# Designing a minibinder against a tail fibre assembly protein

A tryptophan, with its broad ring and hydrogen-bonding nitrogen, marks this site of short strands and loops. The target is the virus tail fibre assembly protein lambda gpK from Humidesulfovibrio mexicanus, or possibly one domain of it.

Target sequence: MYARIIDGRVAERTEKMPALGETECALIVEVDADVQVGWLWTPEGCVAPTAPPAPDPNAAIDAEILALEATVTQRRLREALLTDEGKTWLAEVEARIAALRTARA

Starting binder: SEAERLKREALEAINKLLAEVREFIKKVKSEDARAYAELLETKLNLLRQAVEEKEPAGSGRSFRKIMRNHRSFEKNFEQLKEEAKREEEEAAAQ

Co-folded model of the target and the binder:
Amino acid sequence: MYARIIDGRVAERTEKMPALGETECALIVEVDADVQVGWLWTPEGCVAPTAPPAPDPNAAIDAEILALEATVTQRRLREALLTDEGKTWLAEVEARIAALRTARA
Amino acid sequence: SEAERLKREALEAINKLLAEVREFIKKVKSEDARAYAELLETKLNLLRQAVEEKEPAGSGRSFRKIMRNHRSFEKNFEQLKEEAKREEEEAAAQ
């Protein structure tokens, strides 16, 4: 089994060593039968690419907390000190943030 | 030890092919052939670096794996030389 290597990756697989042809910057290496297109070439052989990291399960929660905290402006704080409506609004924001913190993994 | 012998032999083989590829780069007229040979030189330097960085331990399995790639590059270089010779013969015939 042979692999054509382009930009450090397996671009195609063949049973026989192909002619170099007109394909630029492409080396032909002998590989094991399990090597697949998209694998990475290394000096010790081709390796499967690593999976991307799992998404952080808290990322959406933390983004929502940050957005809620940003709504608490100096004007909103003054309204919370001076009016019942402002106090109610701020309490709801804080309750929402607390619920989000509890939901974190 | 077996691993020490394999490391020494790998460096010798890689350095020999590198010297041949570098001489080819100096002499070849085709820009495409030169670009391909420069790619070979780059990859051979990576093989040499990998051999140099490895401590010779155990059975030398890493050196054997590196030498498998080296043998593939030997075949690539032989094909390149054959293609360059054919192209020069065609140009001379025109």

All structures here are computed, as is every verdict on whether a swap strengthens, weakens or maintains binding.

The 94-residue binder meets the target through its second and third helices. Swaps always refer to the binder, and each variant is built from and compared with the best design so far.

## Variant 1

What does K26R do in the first helix?

Prediction: The stability of the complex is essentially unchanged, and the swap is not kept. Both side chains are positive, and neither makes lasting contact with the target.

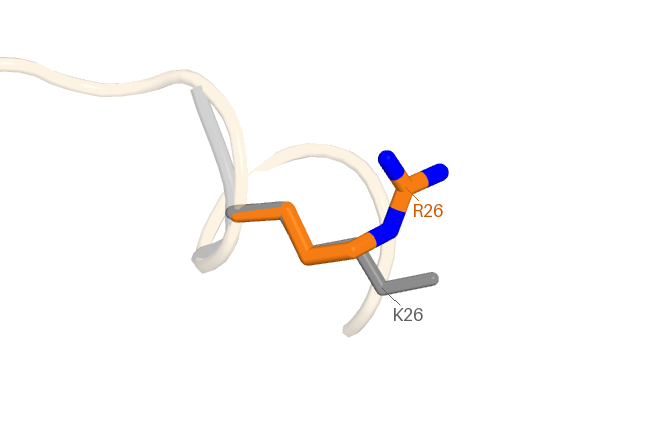
K26R, with the old side chain gray and the new one orange; target residues, blue in these close-ups, are too distant to appear. Dashes in these pictures mark polar contacts in a single prediction; the discussion ignores those that don't recur across predictions.

## Variant 2

What follows from L46Q in the second helix and K54Y in the next loop?

Prediction: The pair is predicted to stabilize the complex and is carried forward. Position 46 only grazes target Trp41 and Pro43, before and after, while Tyr54 gives up the lysine's salt bridge to target Glu44. Elsewhere, binder Lys65 gains a salt bridge to target Asp32, and binder Arg68 a hydrogen bond to the target's Glu30 backbone. These may outweigh the losses, but neither swap can be credited separately.

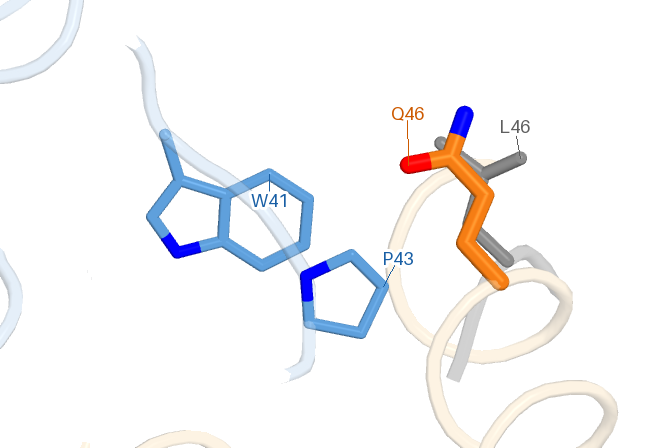
L46Q beside target Trp41 and Pro43.

## Variant 3

How does the second helix respond to Y36W?

Prediction: This swap should stabilize the complex, and it is kept. Tyrosine lay against target Leu20, Ala26 and Leu27. Tryptophan covers Leu20, Gly21, Glu24 and Cys25, and preserves the hydrogen bond to the Ala26 backbone. Its reach along this loop may help, though that does not show a large ring is required.

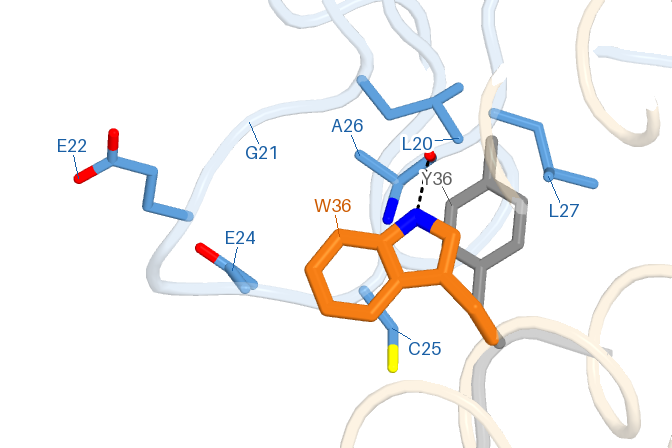
Y36W along the target stretch from Leu20 to Leu27.

## Variant 4

What happens with L39Y, L40Q, K43Q and N76T together?

Prediction: They are expected to destabilize the complex severely and are dropped. Tyr39 retains the leucine's contacts, but Gln40 leaves target Leu27, Gln43 leaves target Trp41, and Thr76 no longer rests on target Leu27 or Ile28. Thinner cover over this hydrophobic patch is a plausible cause.

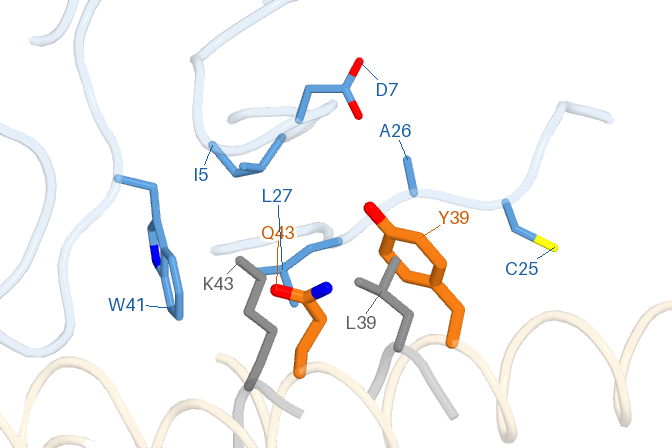
L39Y and K43Q near target Cys25, Ala26, Leu27 and Trp41.

## Variant 5

How do A35V, A50I, I66L and S72T fare?

Prediction: Strong destabilization is predicted, with no reliable binding arrangement, so the set is discarded. Binder Ala50 had touched target Pro43, Ile66 had met target Glu44, and Ser72 had hydrogen-bonded to the target's Glu30 backbone. Added branching could crowd the interface, but no culprit can be identified.

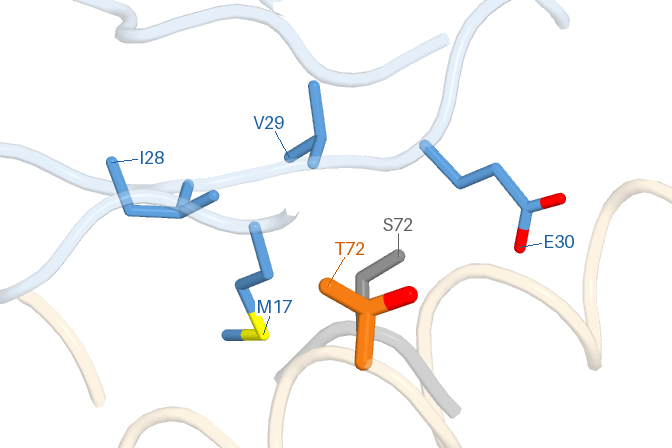
S72T beside target Met17, Ile28, Val29 and Glu30.

## Variant 6

What is the effect of K43H alone?

Prediction: Computed stability holds level, and lysine stays. Histidine's ring rests against target Leu27 and Trp41 just as lysine did, suggesting that a full positive charge is unnecessary here.

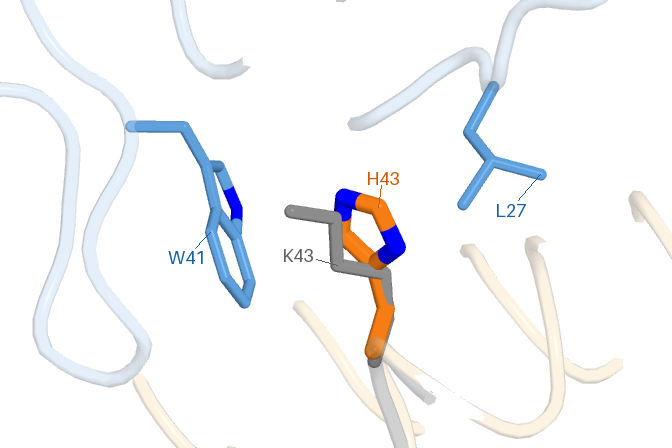
K43H with target Leu27 and Trp41.

## Variant 7

What comes of combining K43W, I66Q, R68H and N76E?

Prediction: The combination is predicted to destabilize the complex greatly and is rejected. The binder cannot be placed with confidence, so its new contacts are unknown. Histidine is probably a poor substitute in Arg68's salt bridge to target Asp32, and glutamate cannot donate a side-chain hydrogen bond as Asn76 can.

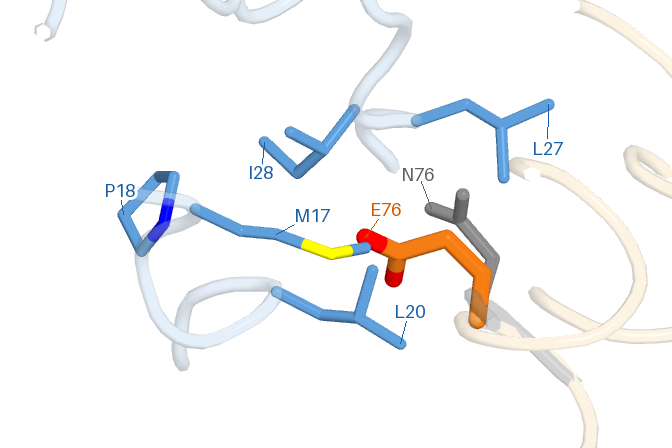
N76E, laid onto the earlier design's pose, near target Leu20, Leu27 and Ile28.

## Variant 8

What do L39F and K43F do to the second helix?

Prediction: The two rings are expected to destabilize the complex and are not adopted. Both retain their predecessors' partners, yet binder Trp36 loses its hydrogen bond to target Ala26, and binder Leu40 and Asn76 part from target Leu27. The extra bulk may displace these neighbors.

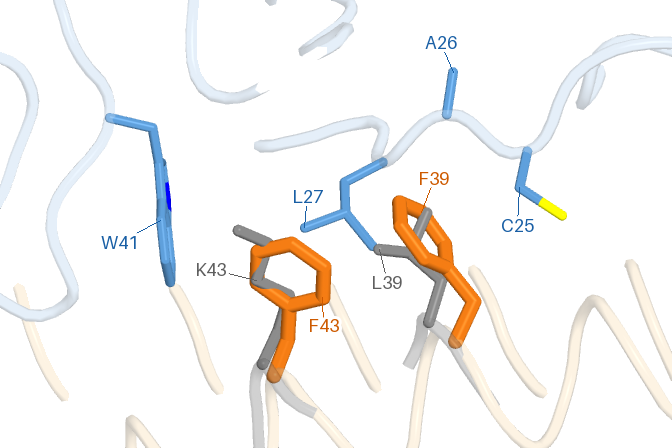
L39F and K43F against target Cys25, Ala26, Leu27 and Trp41.

## Variant 9

How does the complex respond to A35S with L47Y?

Prediction: It is predicted to be far less stable, with no dependable placement, and both swaps are dropped. Binder Ala35 had only brushed target Cys25, whereas Leu47 sat against target Pro43. Tyrosine may be too large there, although the serine could also contribute.

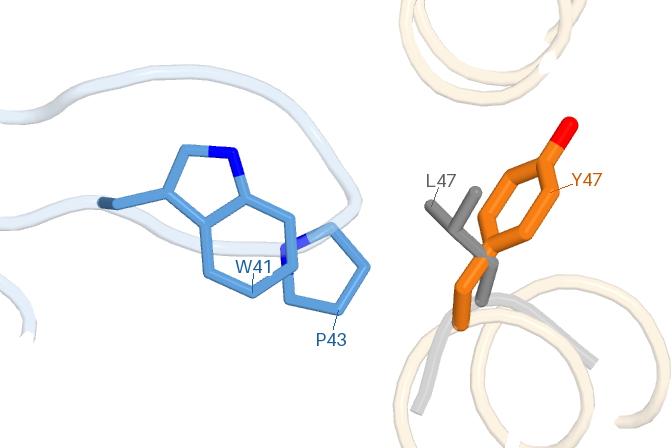
L47Y, laid onto the earlier design's pose, beside target Trp41 and Pro43.

## Variant 10

What results from A35T and R68F?

Prediction: The model has this pair destabilizing the complex, so it is set aside. Thr35 makes fuller contact with target Cys25. Phe68, however, loses arginine's salt bridge to target Asp32, its hydrogen bond to the Glu30 backbone and its contact with Val31. An uncharged ring seems ill suited to this acidic edge.

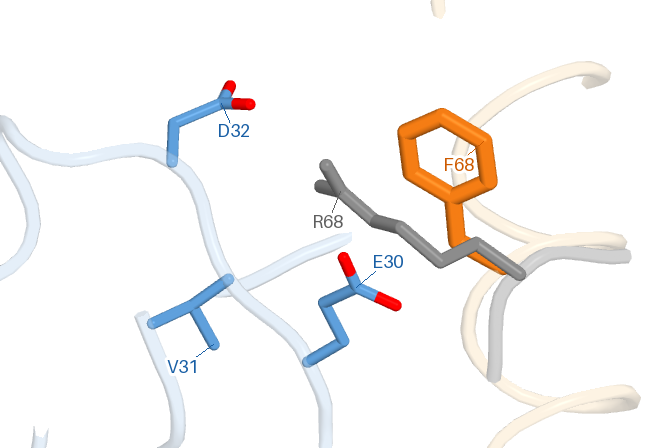
R68F near target Glu30, Val31 and Asp32.

## Variant 11

What about A50L, F73L, K75I and N76S?

Prediction: A large predicted destabilization rules out this set, and no trustworthy arrangement emerges. Binder Phe73 had spanned target Leu27, Val29 and Trp41, with Asn76 bonded to the target's Ile28 backbone. Shrinking both might leave gaps, but the swaps facing target Pro43 and Met17 could matter too.

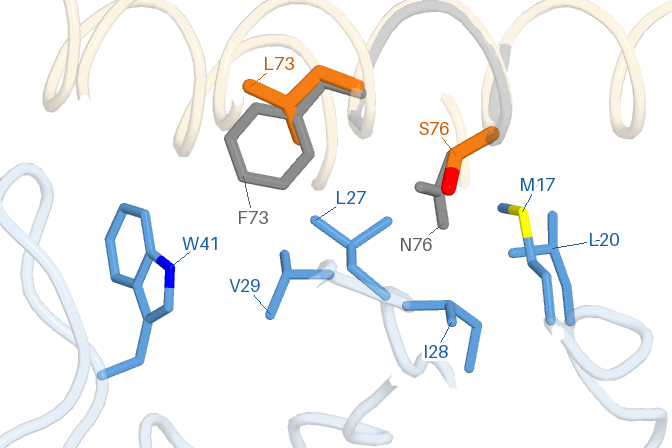
N76S and F73L, laid onto the earlier design's pose, near target Leu27, Ile28, Val29 and Trp41.

## Variant 12

How do W36Q, K43H, S59H and E83I act together?

Prediction: They are predicted to stabilize the complex, and all are carried forward. Gln36 sheds tryptophan's broad contact but keeps the hydrogen bond to the target's Ala26 backbone. His43, neutral when tried alone, keeps lysine's partners, and His59 has no lasting contact. Ile83 just reaches target Leu20, while binder Gln79 gains contact with target Ala19. These small changes do not clearly explain the gain.

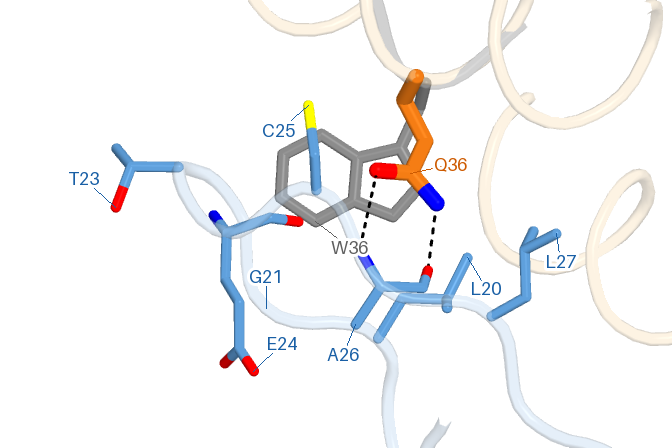
W36Q near target Leu20, Cys25, Ala26 and Leu27.

## Variant 13

What do D32L and L39A change?

Prediction: Stability is expected to stay much the same, and neither is kept. Binder Leu32 settles against target Glu22 and Glu24, where aspartate made only faint contact with the loop. Ala39 gives up most of leucine's hold on target Cys25, Ala26 and Leu27. The effects may cancel, or both may be small.

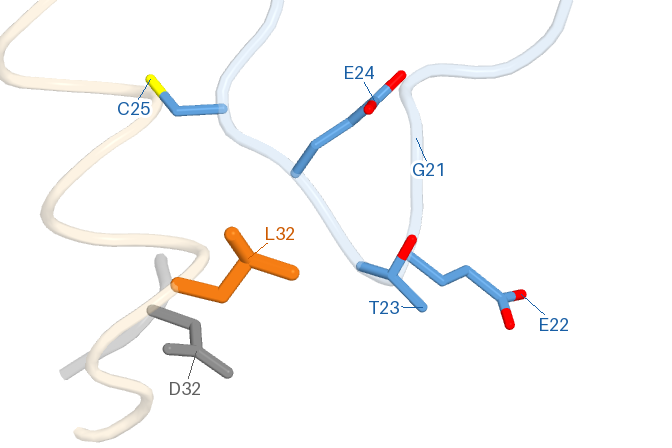
D32L beside the target loop from Gly21 to Cys25.

## Variant 14

Where do D32T, A35W, N69E and E87D lead?

Prediction: They should sharply destabilize the complex and are discarded. Binder Asn69 had hydrogen-bonded to target Trp41 and the backbone of Thr42 and Pro43, and glutamate loses these bonds. The other swapped positions hardly meet the target, making N69E the likeliest cause, though it is not tested alone.

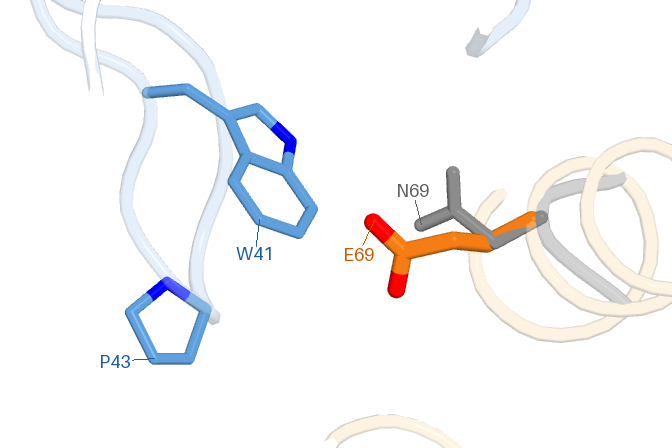
N69E beside target Trp41 and Pro43, with the old binder laid onto the new pose.

## Variant 15

What does N76M do in the third helix?

Prediction: By itself it is predicted to destabilize the complex, so asparagine stays. Methionine touches target Leu27 and Ile28 but loses Leu20 and the hydrogen bond to the Ile28 backbone. Hydrophobic contact apparently cannot replace a well-placed amide on this strand.

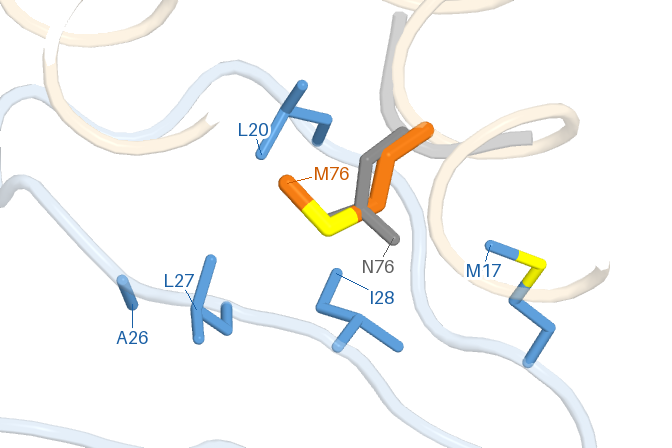
N76M near target Leu20, Leu27 and Ile28.

## Variant 16

How do L47Q and K65D affect the interface?

Prediction: The complex is predicted to be heavily destabilized, and both are rejected. Gln47 only skims target Pro43. Asp65 loses lysine's salt bridge to target Asp32 and brings negative charge near target Glu44. Repulsion and looser nonpolar contact may both contribute.

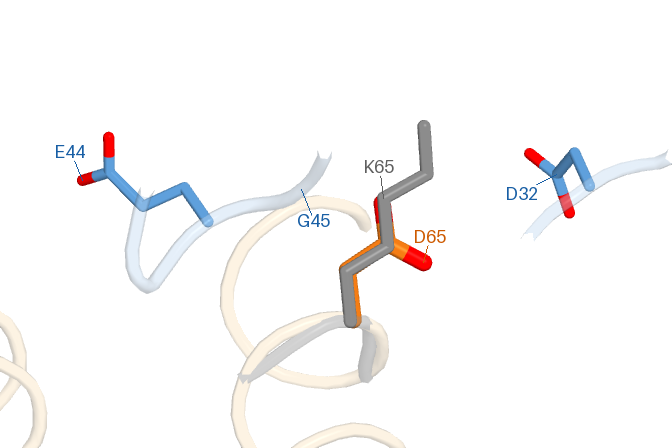
K65D among target Asp32, Glu44 and Gly45.

## Variant 17

What is the result of D32E with Q36L?

Prediction: Modelled stability scarcely moves, and the pair is not kept. Binder Glu32 remains at the fringe. Leu36 trades the hydrogen bond to target Ala26 for contact with Cys25, suggesting that this bond is replaceable.

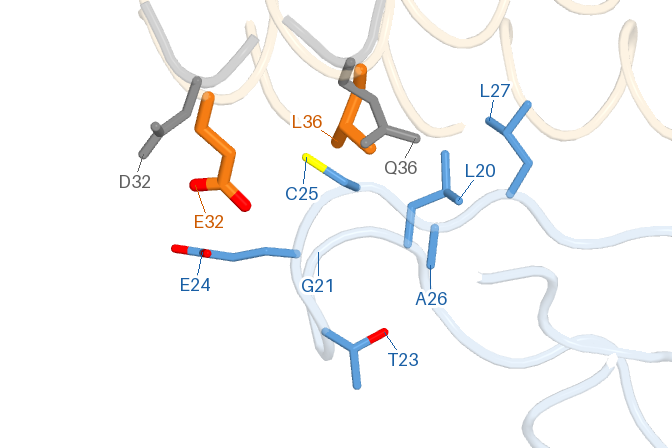
Q36L and D32E along the target loop, including Gly21, Cys25 and Ala26.

## Variant 18

What happens with L47A alone?

Prediction: The swap is expected to destabilize the complex, so leucine remains. Alanine hardly reaches target Pro43, and binder Leu39 and Leu40 lose contact with target Leu27. Leucine's nonpolar bulk probably helps seat the whole helix.

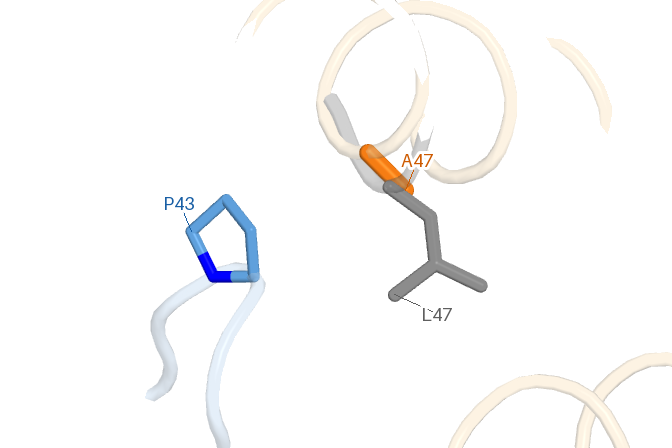
L47A opposite target Pro43.

## What this target wants

Variant 12 is the best design, predicted to form a far more stable complex than the starting binder, with a confidently modelled interface. Relative to the start, it carries Y36Q, K43H, L46Q, K54Y, S59H and E83I.

Final binder: SEAERLKREALEAINKLLAEVREFIKKVKSEDARAQAELLETHLNQLRQAVEEYEPAGHGRSFRKIMRNHRSFEKNFEQLKEIAKREEEEAAAQ

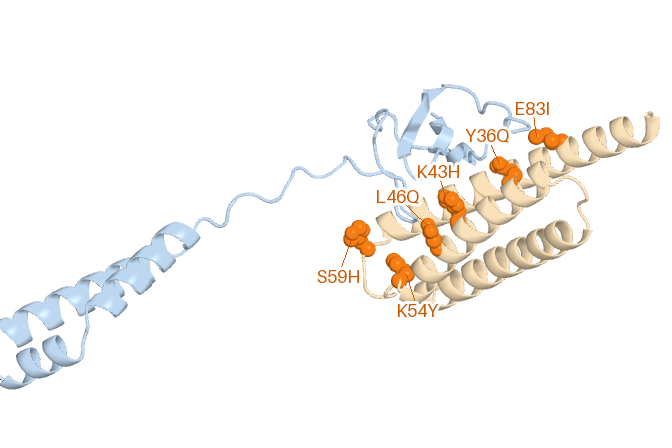
The final complex, with the target pale blue, the binder pale orange and side chains that differ from the start as orange spheres.

The predictions favor nonpolar cover for target Leu27, Val29, Trp41 and Pro43, supplied by binder Leu40, Phe73 and Leu47. They also favor asparagines at binder positions 69 and 76 to bond with the target backbone, and positive side chains at 65 and 68 facing target Asp32. Single swaps support Leu47 and Asn76 directly, while the rest is inferred from contacts and combined swaps.

Binder position 36 accepts varied side chains, and 43 takes lysine or histidine. The predictions argue against paired aromatic bulk at 39 and 43, shrinking Leu47, replacing the backbone-bonding amides, and bringing negative charge to the target's acidic edge.